# Reading a Nanobody Interface on a Haloarcula CARDB Domain

What should a binder offer a surface with a lone tryptophan on one strand, acidic residues close by, and a phenylalanine near the end of the chain? That surface belongs to our target, a CARDB domain-containing protein from Haloarcula. The binder is a nanobody. Every structure and every outcome here is computed; nothing has been measured.

Target sequence: MQLTNTGSTTQEFEFTVTVDRETVYEETHTVAADEDGATVELDDALPDRQGTITIATTIAGTDISEETTFDDDNCYDVIVEYTGDNVVHWQSGSSDCDAFQ

Starting nanobody: QVQLVESGGGSVQPGESLRLSCQASGRDSDIRHWAWYRQAPGKQRELVARIGSRDRTFYGDSAWGRFTISRDNTRNTVYLQMTSLNVEDTAVYYCNGQRAVGDSGRYLKNYWGRGTQVTVSS

Predicted starting complex, target first:
Amino acid sequence: MQLTNTGSTTQEFEFTVTVDRETVYEETHTVAADEDGATVELDDALPDRQGTITIATTIAGTDISEETTFDDDNCYDVIVEYTGDNVVHWQSGSSDCDAFQ
Amino acid sequence: QVQLVESGGGSVQPGESLRLSCQASGRDSDIRHWAWYRQAPGKQRELVARIGSRDRTFYGDSAWGRFTISRDNTRNTVYLQMTSLNVEDTAVYYCNGQRAVGDSGRYLKNYWGRGTQVTVSS
Repeated sequence: MQLTNTGSTTQEFEFTVTVDRETVYEETHTVAADEDGATVELDDALPDRQGTITIATTIAGTDISEETTFDDDNCYDVIVEYTGDNVVHWQSGSSDCDAFQ
Repeated sequence: QVQLVESGGGSVQPGESLRLSCQASGRDSDIRHWAWYRQAPGKQRELVARIGSRDRTFYGDSAWGRFTISRDNTRNTVYLQMTSLNVEDTAVYYCNGQRAVGDSGRYLKNYWGRGTQVTVSS
């Protein structure tokens, strides 16, 4: 999954992942600004398992936040984008979580 | 500098298929991740499909079950095979490519194509 900043100022992304009400990832990442999308890749933030997954992003020092819940059997990948005004969670899915072998 | 050029757009009737291509050119054009986005008139841009360096594929809701993303690393090219097209698929389709930068390889630089028009009408 990825954190992307297409805004005009460097921001701190407070990012959490919860699976079945258990927080499994919680970190703050500094992401520089770039109009084409300065991006930080997070390799292990999303679990490679099924369950109710909640992703929450807050821009530190602001009231800007977004929360998304996945509650089906699919595997998801997420791009988190700060646009300068909002946070958007761009999601995409796969029905075959083991297709990588 | 990396340049992305899309091709394969056009006008088709509902139920028909199209294949989009996007090729990276220029120095240091080793693309780690590819994606297709689209934007219809009066709508927000939306993610259609993604493919990673290990060929993991992910699809947005609008593409699920109808579109297939693939890549050819020897040609620095990503493809989007679109089938069962309908009027709601009418949009400009944009290629996105991401290249790893920095010492850790966790930072990604984005490149965008100019877009290719897909029009589905009866």

Residues are numbered sequentially along each chain shown, not by an antibody scheme. The tryptophan is target Trp90. In the starting model, binder Leu47 packs against it, binder Arg32 and Arg50 form salt bridges with target Glu41 and Asp77, and the CDR3 loop runs along target residues 37 to 41. This design is the first baseline.

## p.Phe58Asn and p.Leu108Gln

Problem: Phe58 sits in CDR2 and Leu108 in CDR3. What happens when both hydrophobic side chains become polar amides?

Solution: Predicted binding is far weaker, and the baseline stands. There, Phe58 packs against target Tyr76, Asp77, Ser92, Gly93 and Phe100, while Leu108 covers Gln2, Thr39 and Glu41 and pairs backbone to backbone with Thr39. The mutant has no reliable modelled placement, so its new contacts cannot be read. Lost hydrophobic surface is a likely reason, but the two substitutions cannot be separated.

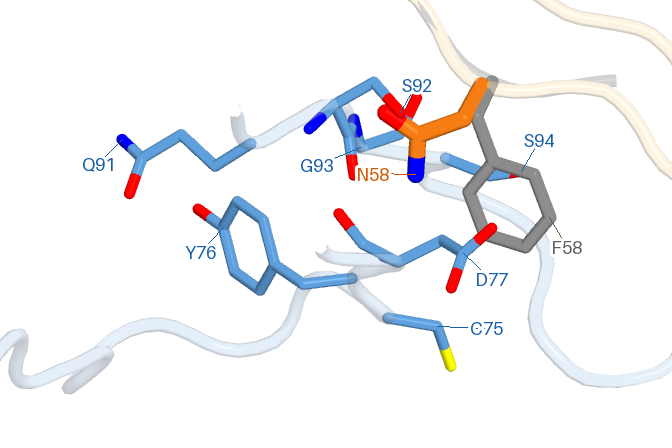
Close-up of p.Phe58Asn, the variant laid onto the earlier design's pose, with the old side chain gray, the new one orange, and target Cys75, Tyr76, Asp77, Gln91, Ser92, Gly93 and Ser94 blue. Only one of the repeated predictions is pictured each time, with dashes for its possible hydrogen bonds; the text follows the consensus of the predictions, so the two can differ.

## p.Arg56Ile and p.Tyr107Gln

Problem: Arg56 in CDR2 packs on target Phe100, and Tyr107 in CDR3 packs on target Val40. Can an aliphatic residue and an amide take their places?

Solution: Predicted binding is essentially unchanged, so the baseline is kept. Ile56 still packs on Phe100. Gln107 makes only light contact with Gly37, Thr39 and Val40, while the binder's Phe58 gains packing on Trp90. Perhaps the gain offsets the loss, though the contacts do not settle it.

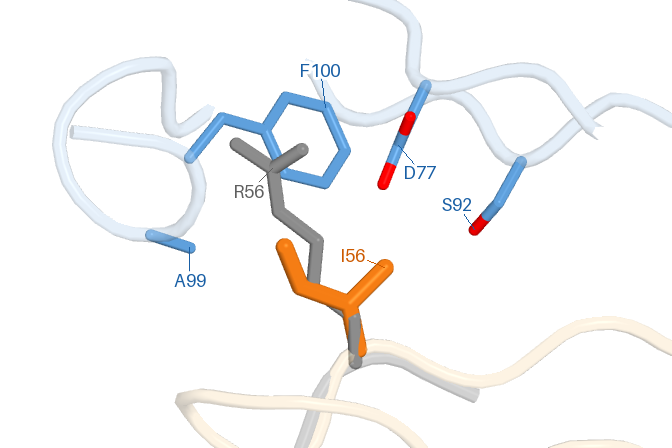
Close-up of p.Arg56Ile, the old binder laid onto the new pose, with target Asp77, Ser92, Ala99 and Phe100.

## p.His33Asn and p.Arg106Met

Problem: His33 in CDR1 hydrogen-bonds to target Glu41. Arg106 in CDR3 pairs with Glu41 through its backbone alone. What do a smaller polar residue and an uncharged, hydrophobic one do here?

Solution: The modelled interface improves, and this mutant becomes the baseline. Asn33 retains the hydrogen bond to Glu41. Met106 keeps the backbone pairing and adds packing on Val40, a plausible hydrophobic match. The credit remains shared, since neither substitution is tested alone.

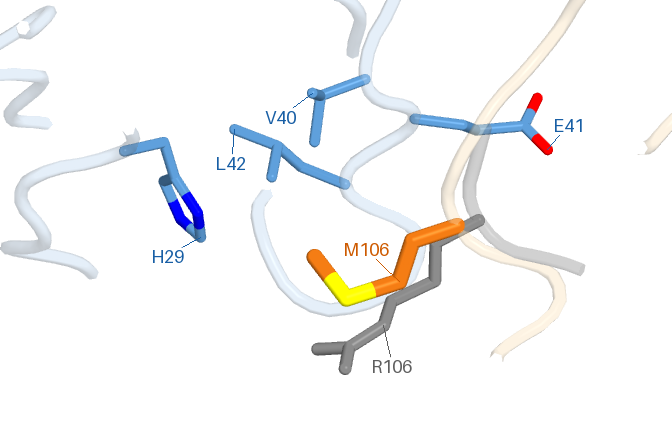
Close-up of p.Arg106Met with target His29, Val40, Glu41 and Leu42.

## p.Tyr59Ser and p.Leu108Ser

Problem: Tyr59 in CDR2 pairs backbone to backbone with target Gly93, and Leu108 does the same with Thr39 while packing on Thr39 and Glu41. Will two small serines do?

Solution: They are expected to reduce affinity greatly; the baseline does not move. Ser59 merely grazes Trp90, and Ser108 keeps only packing on Thr39. The pose shifts, bringing a hydrogen bond from Gln44 to Asp85, a salt bridge from Arg56 to Asp77 and a backbone hydrogen bond from Thr57 to Ser92. Gone are the Arg50 salt bridge to Asp77 and Phe58's packing on Tyr76 and Gly93. Serine's small size may leave too little contact, but the two changes are not separated.

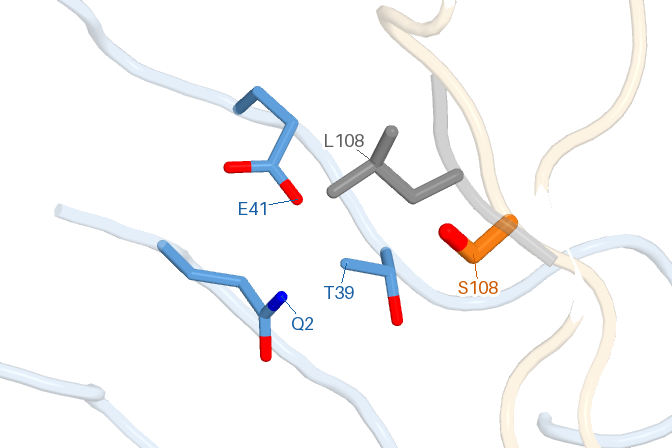
Close-up of p.Leu108Ser with target Gln2, Thr39 and Glu41.

## p.Met106Arg and p.Asn110His

Problem: Position 106 returns to arginine, while Asn110 in CDR3, hydrogen-bonded to Thr39 and the backbone of Gly37, becomes histidine. Does the pair help?

Solution: Yes: predicted binding is stronger, and this mutant is the new baseline. Arg106 gives up packing on Val40, keeps its backbone pairing with Glu41 and adds a side-chain hydrogen bond to that residue's backbone. His110 hydrogen-bonds to Thr4, Thr39 and the backbone of Ala38, packs on Asp36, Gly37 and Ala38, and pairs with Gly37 through the backbone.

The pose also shifts. Tyr37 now packs on and hydrogen-bonds to Glu81, and Gln44 reaches Asp85, while Arg50 loses its salt bridge to Asp77 and Phe58 its packing on Tyr76 and Gly93. Histidine, both polar and aromatic, seems suited to this mixed surface, but the credit is shared.

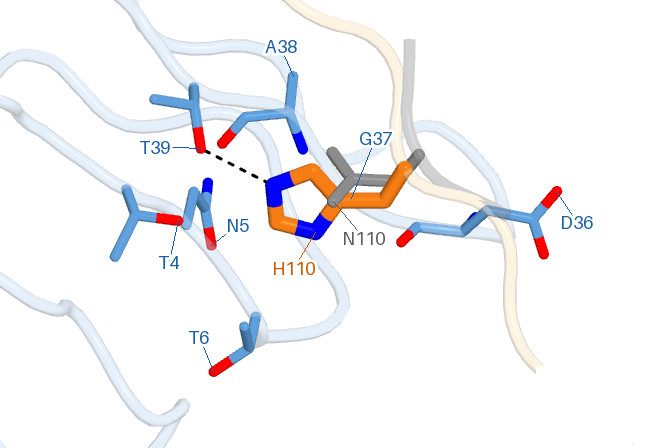
Close-up of p.Asn110His, the old binder laid onto the new pose, with target Thr4, Asn5, Thr6, Asp36, Gly37, Ala38 and Thr39.

## p.Thr57Pro and p.Leu108Val

Problem: Thr57 in CDR2 makes a backbone hydrogen bond to target Ser92. Leu108 pairs with Thr39 and packs on Glu41. What follows from proline at one site and a shorter hydrophobic residue at the other?

Solution: The modelled interface deteriorates severely, leaving the baseline in place. No trustworthy placement emerges for either new residue. Valine remains hydrophobic but is smaller than leucine, so lost bulk may contribute; proline's share is unknown.

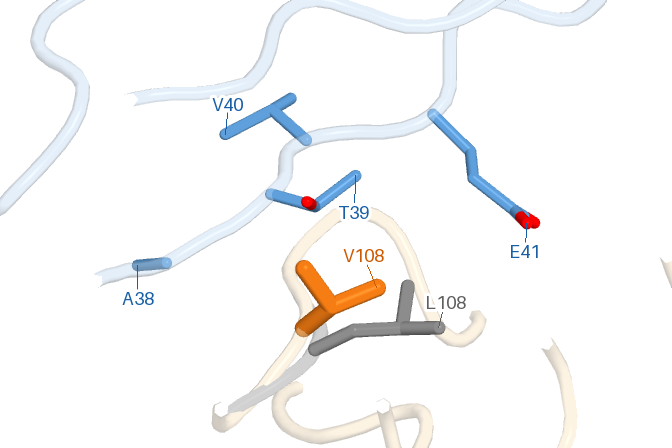
Close-up of p.Leu108Val, the variant laid onto the earlier design's pose, with target Ala38, Thr39, Val40 and Glu41.

## p.Phe58Asp and p.Leu108Glu

Problem: In the baseline, Phe58 packs on target Asp77, Val78, Ile79, Trp90, Gln91 and Ser92, and Leu108 packs on Glu41. What if both become acidic?

Solution: A large loss of affinity is expected, and the baseline holds. The model again gives no dependable position for the new side chains. Negative charge placed near target Asp77 and Glu41 would be repelled, which is a reasonable inference for the pair but not a verdict on either one.

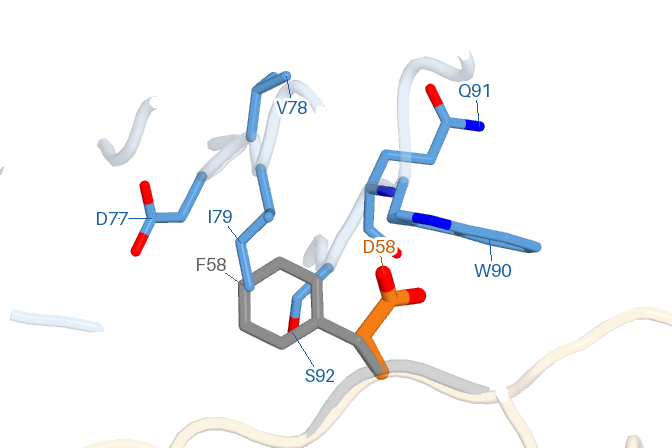
Close-up of p.Phe58Asp, the variant laid onto the earlier design's pose, with target Asp77, Val78, Ile79, Trp90, Gln91 and Ser92.

## p.Gly52Leu

Problem: Gly52 in CDR2 has no lasting contact with the target. Does a hydrophobic side chain there change anything?

Solution: It is expected to enhance affinity, and the mutant becomes the baseline. Leu52 itself touches Gln2, Asp77 and Ile79 only lightly. Elsewhere, Arg56 gains packing on Ser92 and Gln98 on Thr39, while His110 loses its hydrogen bond to Thr4. Added hydrophobic bulk near Ile79 may help, yet such light contact does not fully explain the gain.

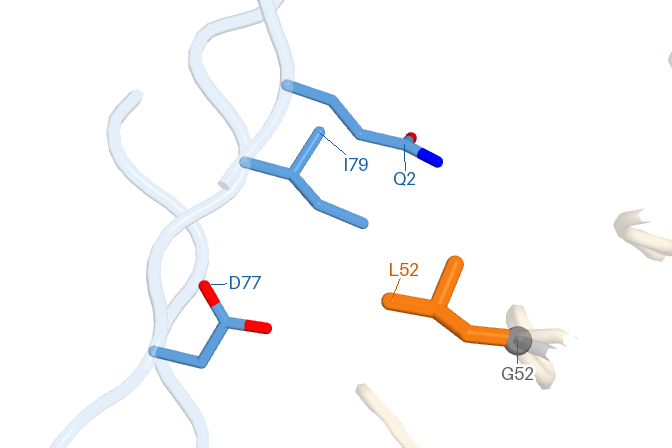
Close-up of p.Gly52Leu with target Gln2, Asp77 and Ile79.

## p.Leu108Tyr

Problem: Leu108 now meets a larger, aromatic replacement that can also hydrogen-bond. Is that an advantage beside target Glu41?

Solution: Predicted binding stays level, and the baseline is retained. Tyr108 preserves the backbone pairing with Thr39 and packing on that residue, and exchanges packing on Glu41 for a hydrogen bond to it. Leu52 gains packing on Ile79, and His110 regains Thr4. Against this, Arg32 and Asn33 both lose their contacts with Glu41, and Gln98 loses packing on Thr39. Gains and losses may roughly cancel.

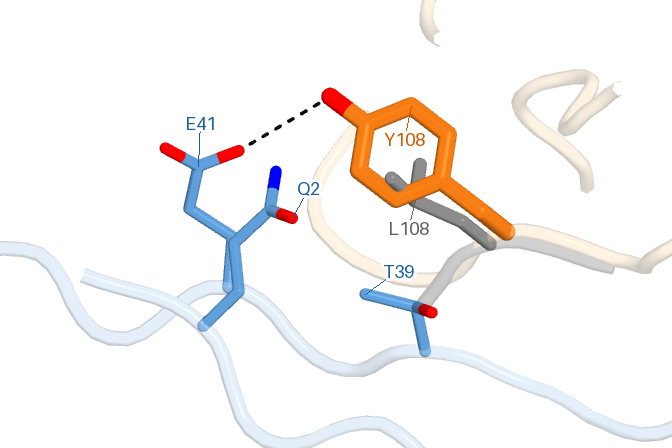
Close-up of p.Leu108Tyr with target Gln2, Thr39 and Glu41.

## p.His110Phe

Problem: His110 both packs and hydrogen-bonds. If the aromatic character stays but the side chain's polarity goes, what remains?

Solution: Very little: predicted binding is much weaker, and the baseline is unchanged. His110 had bonded to Thr39 and the backbones of Asp36 and Ala38, packed on Asp36, Gly37 and Ala38, and paired with Gly37. Phe110 has no steady contact with the target. The pose shifts, and Gln98's packing on Thr39 disappears, as do Arg106's packing and salt bridge with Asp43. The likely reason is that phenylalanine's nonpolar side chain cannot replace those hydrogen bonds.

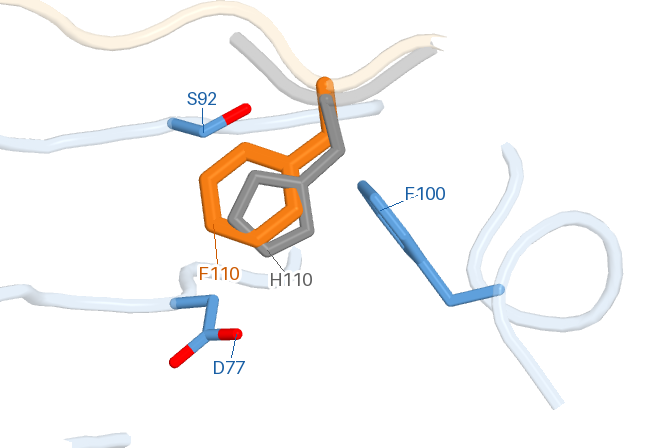
Close-up of p.His110Phe, the old binder laid onto the new pose, with target Asp77, Ser92 and Phe100.

## p.Asn33Arg and p.Tyr107Phe

Problem: Asn33 hydrogen-bonds to target Glu41, and Tyr107 packs on Ala38 and Val40. Can a long cationic residue and a less polar ring replace them?

Solution: The modelled interface deteriorates badly, so the baseline remains. Neither new residue has a confident modelled position. Arginine's charge should suit Glu41, so its greater size could be the difficulty, but the contacts cannot show this or exclude a cost from Phe107.

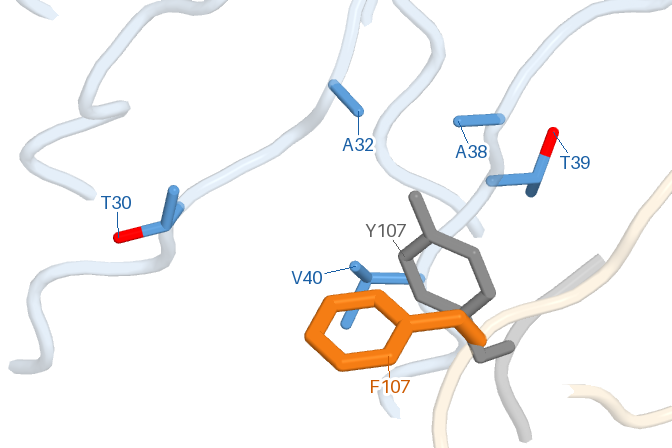
Close-up of p.Tyr107Phe with target Thr30, Ala32, Ala38, Thr39 and Val40.

## p.Tyr107Ser

Problem: Tyr107 is now changed by itself. How much does its large side chain matter over Ala38 and Val40?

Solution: A great deal, by prediction: affinity is expected to fall sharply, and the baseline survives. Ser107 only brushes Thr39, and His110 loses both its packing on Asp36 and its hydrogen bond to that residue's backbone. Serine is probably too small to cover this patch. The larger glutamine was tolerated earlier, though in a different baseline and alongside another substitution.

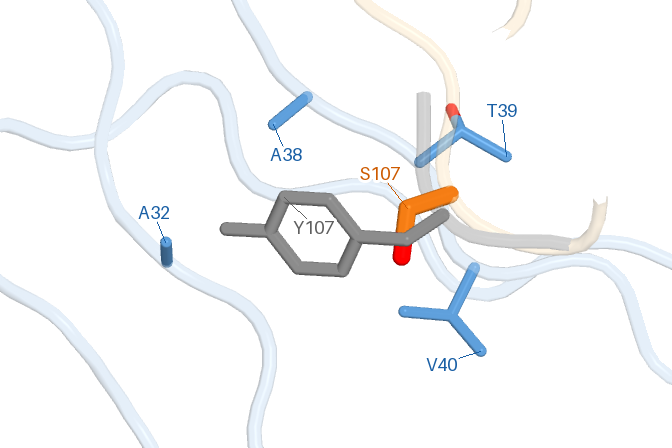
Close-up of p.Tyr107Ser with target Ala32, Ala38, Thr39 and Val40.

## p.Arg106Gly

Problem: Arg106 packs on and forms a salt bridge with target Asp43, while its backbone pairs with Glu41. What if the side chain is removed?

Solution: Predicted binding barely changes, and the baseline carries on. Gly106 loses the Asp43 contacts but keeps the backbone pairing, and His110 regains its hydrogen bond to Thr4. The inference is that the charged side chain contributes little on balance here.

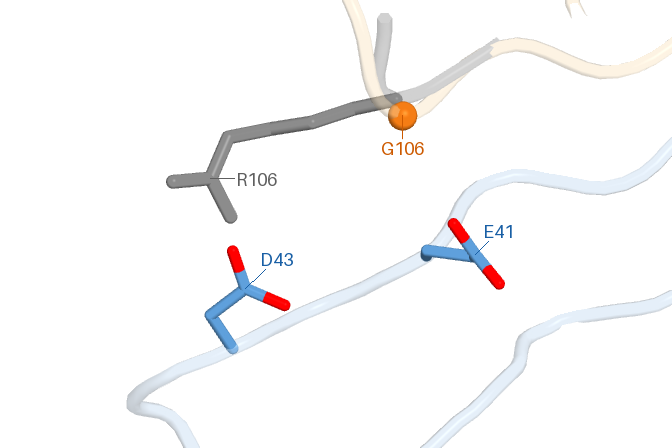
Close-up of p.Arg106Gly with target Glu41 and Asp43.

## p.Leu52Tyr

Problem: Leu52 lightly touches Gln2, Asp77 and Ile79. Would a bigger, aromatic side chain with a hydroxyl do more?

Solution: It is expected to reduce affinity severely; the baseline stays. Tyr52 does hydrogen-bond to Asp77, and the shifted pose adds salt bridges from Arg45 to Glu81 and Arg50 to Asp77, plus Lys109 packing on Asp34. It also loses Tyr37's contacts with Glu81 and Arg45's hydrogen bond to the backbone of Thr6. Tyrosine's extra size may disturb the favored pose, since the new polar contacts do not rescue the prediction.

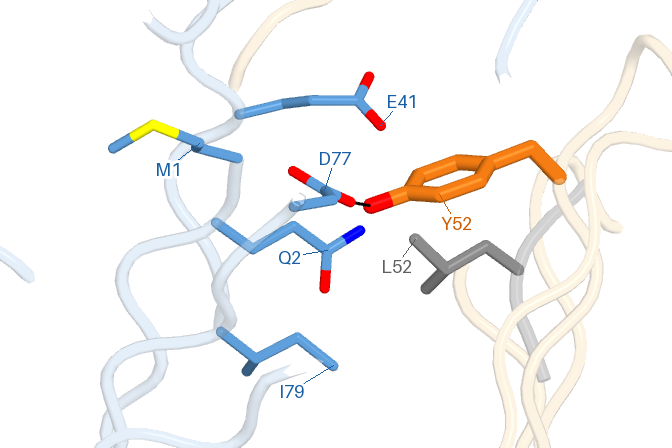
Close-up of p.Leu52Tyr with target Met1, Gln2, Glu41, Asp77 and Ile79.

## p.Arg56Trp and p.His110Asn

Problem: Arg56 now packs on Asp77, Ser92 and Phe100, with a salt bridge to Asp77 and a hydrogen bond to the backbone of Phe100. Can tryptophan replace it while position 110 returns to asparagine?

Solution: Predicted binding is far weaker, and the baseline is not replaced. Trp56 keeps only packing on Phe100. Asn110 keeps hydrogen bonds to Thr39 and the backbone of Gly37, but not histidine's wider contacts. In the shifted pose, Arg50 regains Asp77 and Phe58 regains Tyr76 and Gly93, while Tyr37 loses Glu81 and Arg45 loses Thr6. Neutral tryptophan cannot replace arginine's salt bridge, a probable part of a shared cost.

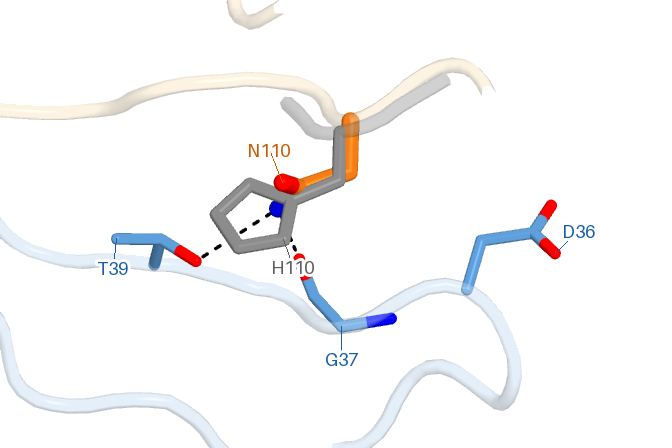
Close-up of p.His110Asn, the old binder laid onto the new pose, with target Asp36, Gly37 and Thr39.

## p.Asn33His and p.Phe58Tyr

Problem: Position 33 returns to histidine, and Phe58 gains a hydroxyl. Is so modest a pair of changes harmless?

Solution: Not according to the model: the interface deteriorates, and the baseline is kept. His33 still hydrogen-bonds to Glu41. Tyr58 packs on Asp77, Ser92, Gly93 and Ser94, but no longer on Val78, Ile79, Trp90 or Gln91. The pose shifts, with Arg45 and Arg50 gaining salt bridges to Glu81 and Asp77 and Glu46 packing on Trp90, while Tyr37 loses Glu81 and Arg45 loses the Thr6 backbone. Tyrosine's added polarity may suit the hydrophobic patch less well, although the substitutions are not separated.

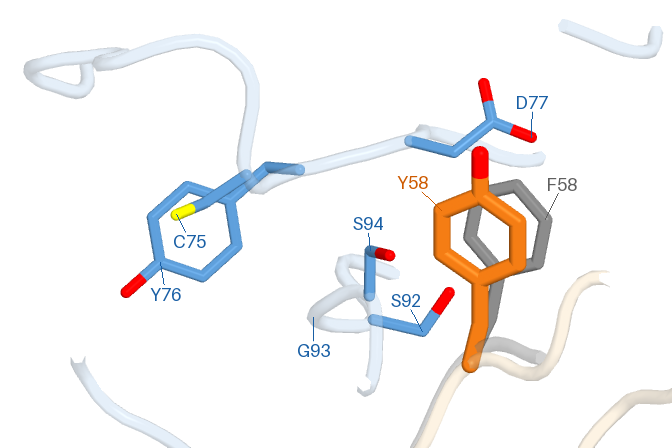
Close-up of p.Phe58Tyr, the old binder laid onto the new pose, with target Cys75, Tyr76, Asp77, Ser92, Gly93 and Ser94.

## The final design

The overall best is the baseline formed by p.Gly52Leu. Relative to the start it carries p.His33Asn, p.Gly52Leu and p.Asn110His, with arginine back at position 106. Its predicted binding is far stronger than the starting design's.

Final nanobody: QVQLVESGGGSVQPGESLRLSCQASGRDSDIRNWAWYRQAPGKQRELVARILSRDRTFYGDSAWGRFTISRDNTRNTVYLQMTSLNVEDTAVYYCNGQRAVGDSGRYLKHYWGRGTQVTVSS

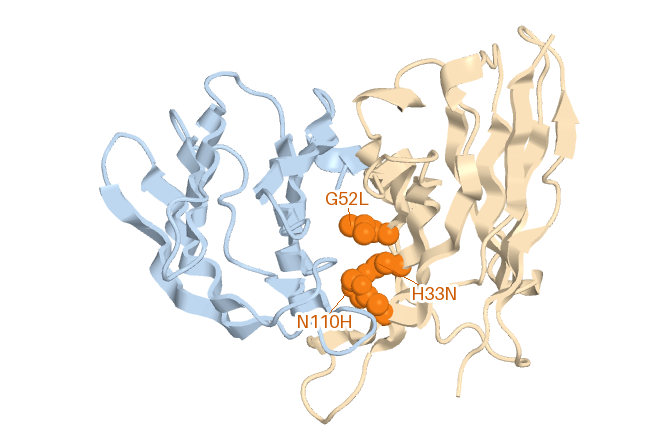
The whole final complex, with the target pale blue, the binder pale orange, and the side chains that differ from the start shown as orange spheres.

## What this target wants from a binder

The predictions favor a hydrophobic core flanked by polar and charged contacts. At position 58, phenylalanine suits the patch around target Ile79 and Trp90; asparagine, aspartate and tyrosine all accompany losses, though always with a second substitution. At 108, leucine is favored and tyrosine alone is tolerated, while glutamine, serine, valine and glutamate appear only in strongly weakened pairs.

Position 52 favors leucine over glycine or tyrosine, each compared singly. Position 110 favors histidine, which both packs and hydrogen-bonds: phenylalanine alone is costly, and asparagine looks poorer in paired changes. Position 107 wants enough side chain to cover Ala38 and Val40. Serine alone fails in prediction, while the evidence on glutamine and phenylalanine is mixed with other edits.

Around the acidic residues, Arg32 meets Glu41 and Arg56 meets Asp77 in the final model. Arg32 was never varied, and the evidence at 56 is paired. A small polar residue at 33 keeps a hydrogen bond to Glu41. Position 106 is more forgiving, provided its backbone pairing with Glu41 remains.

What should be avoided? Acidic side chains beside Asp77 and Glu41, polar replacements in the hydrophobic core, and extra bulk at position 52. New hydrogen bonds or salt bridges are no guarantee of a better prediction if the pose shifts and established contacts are lost.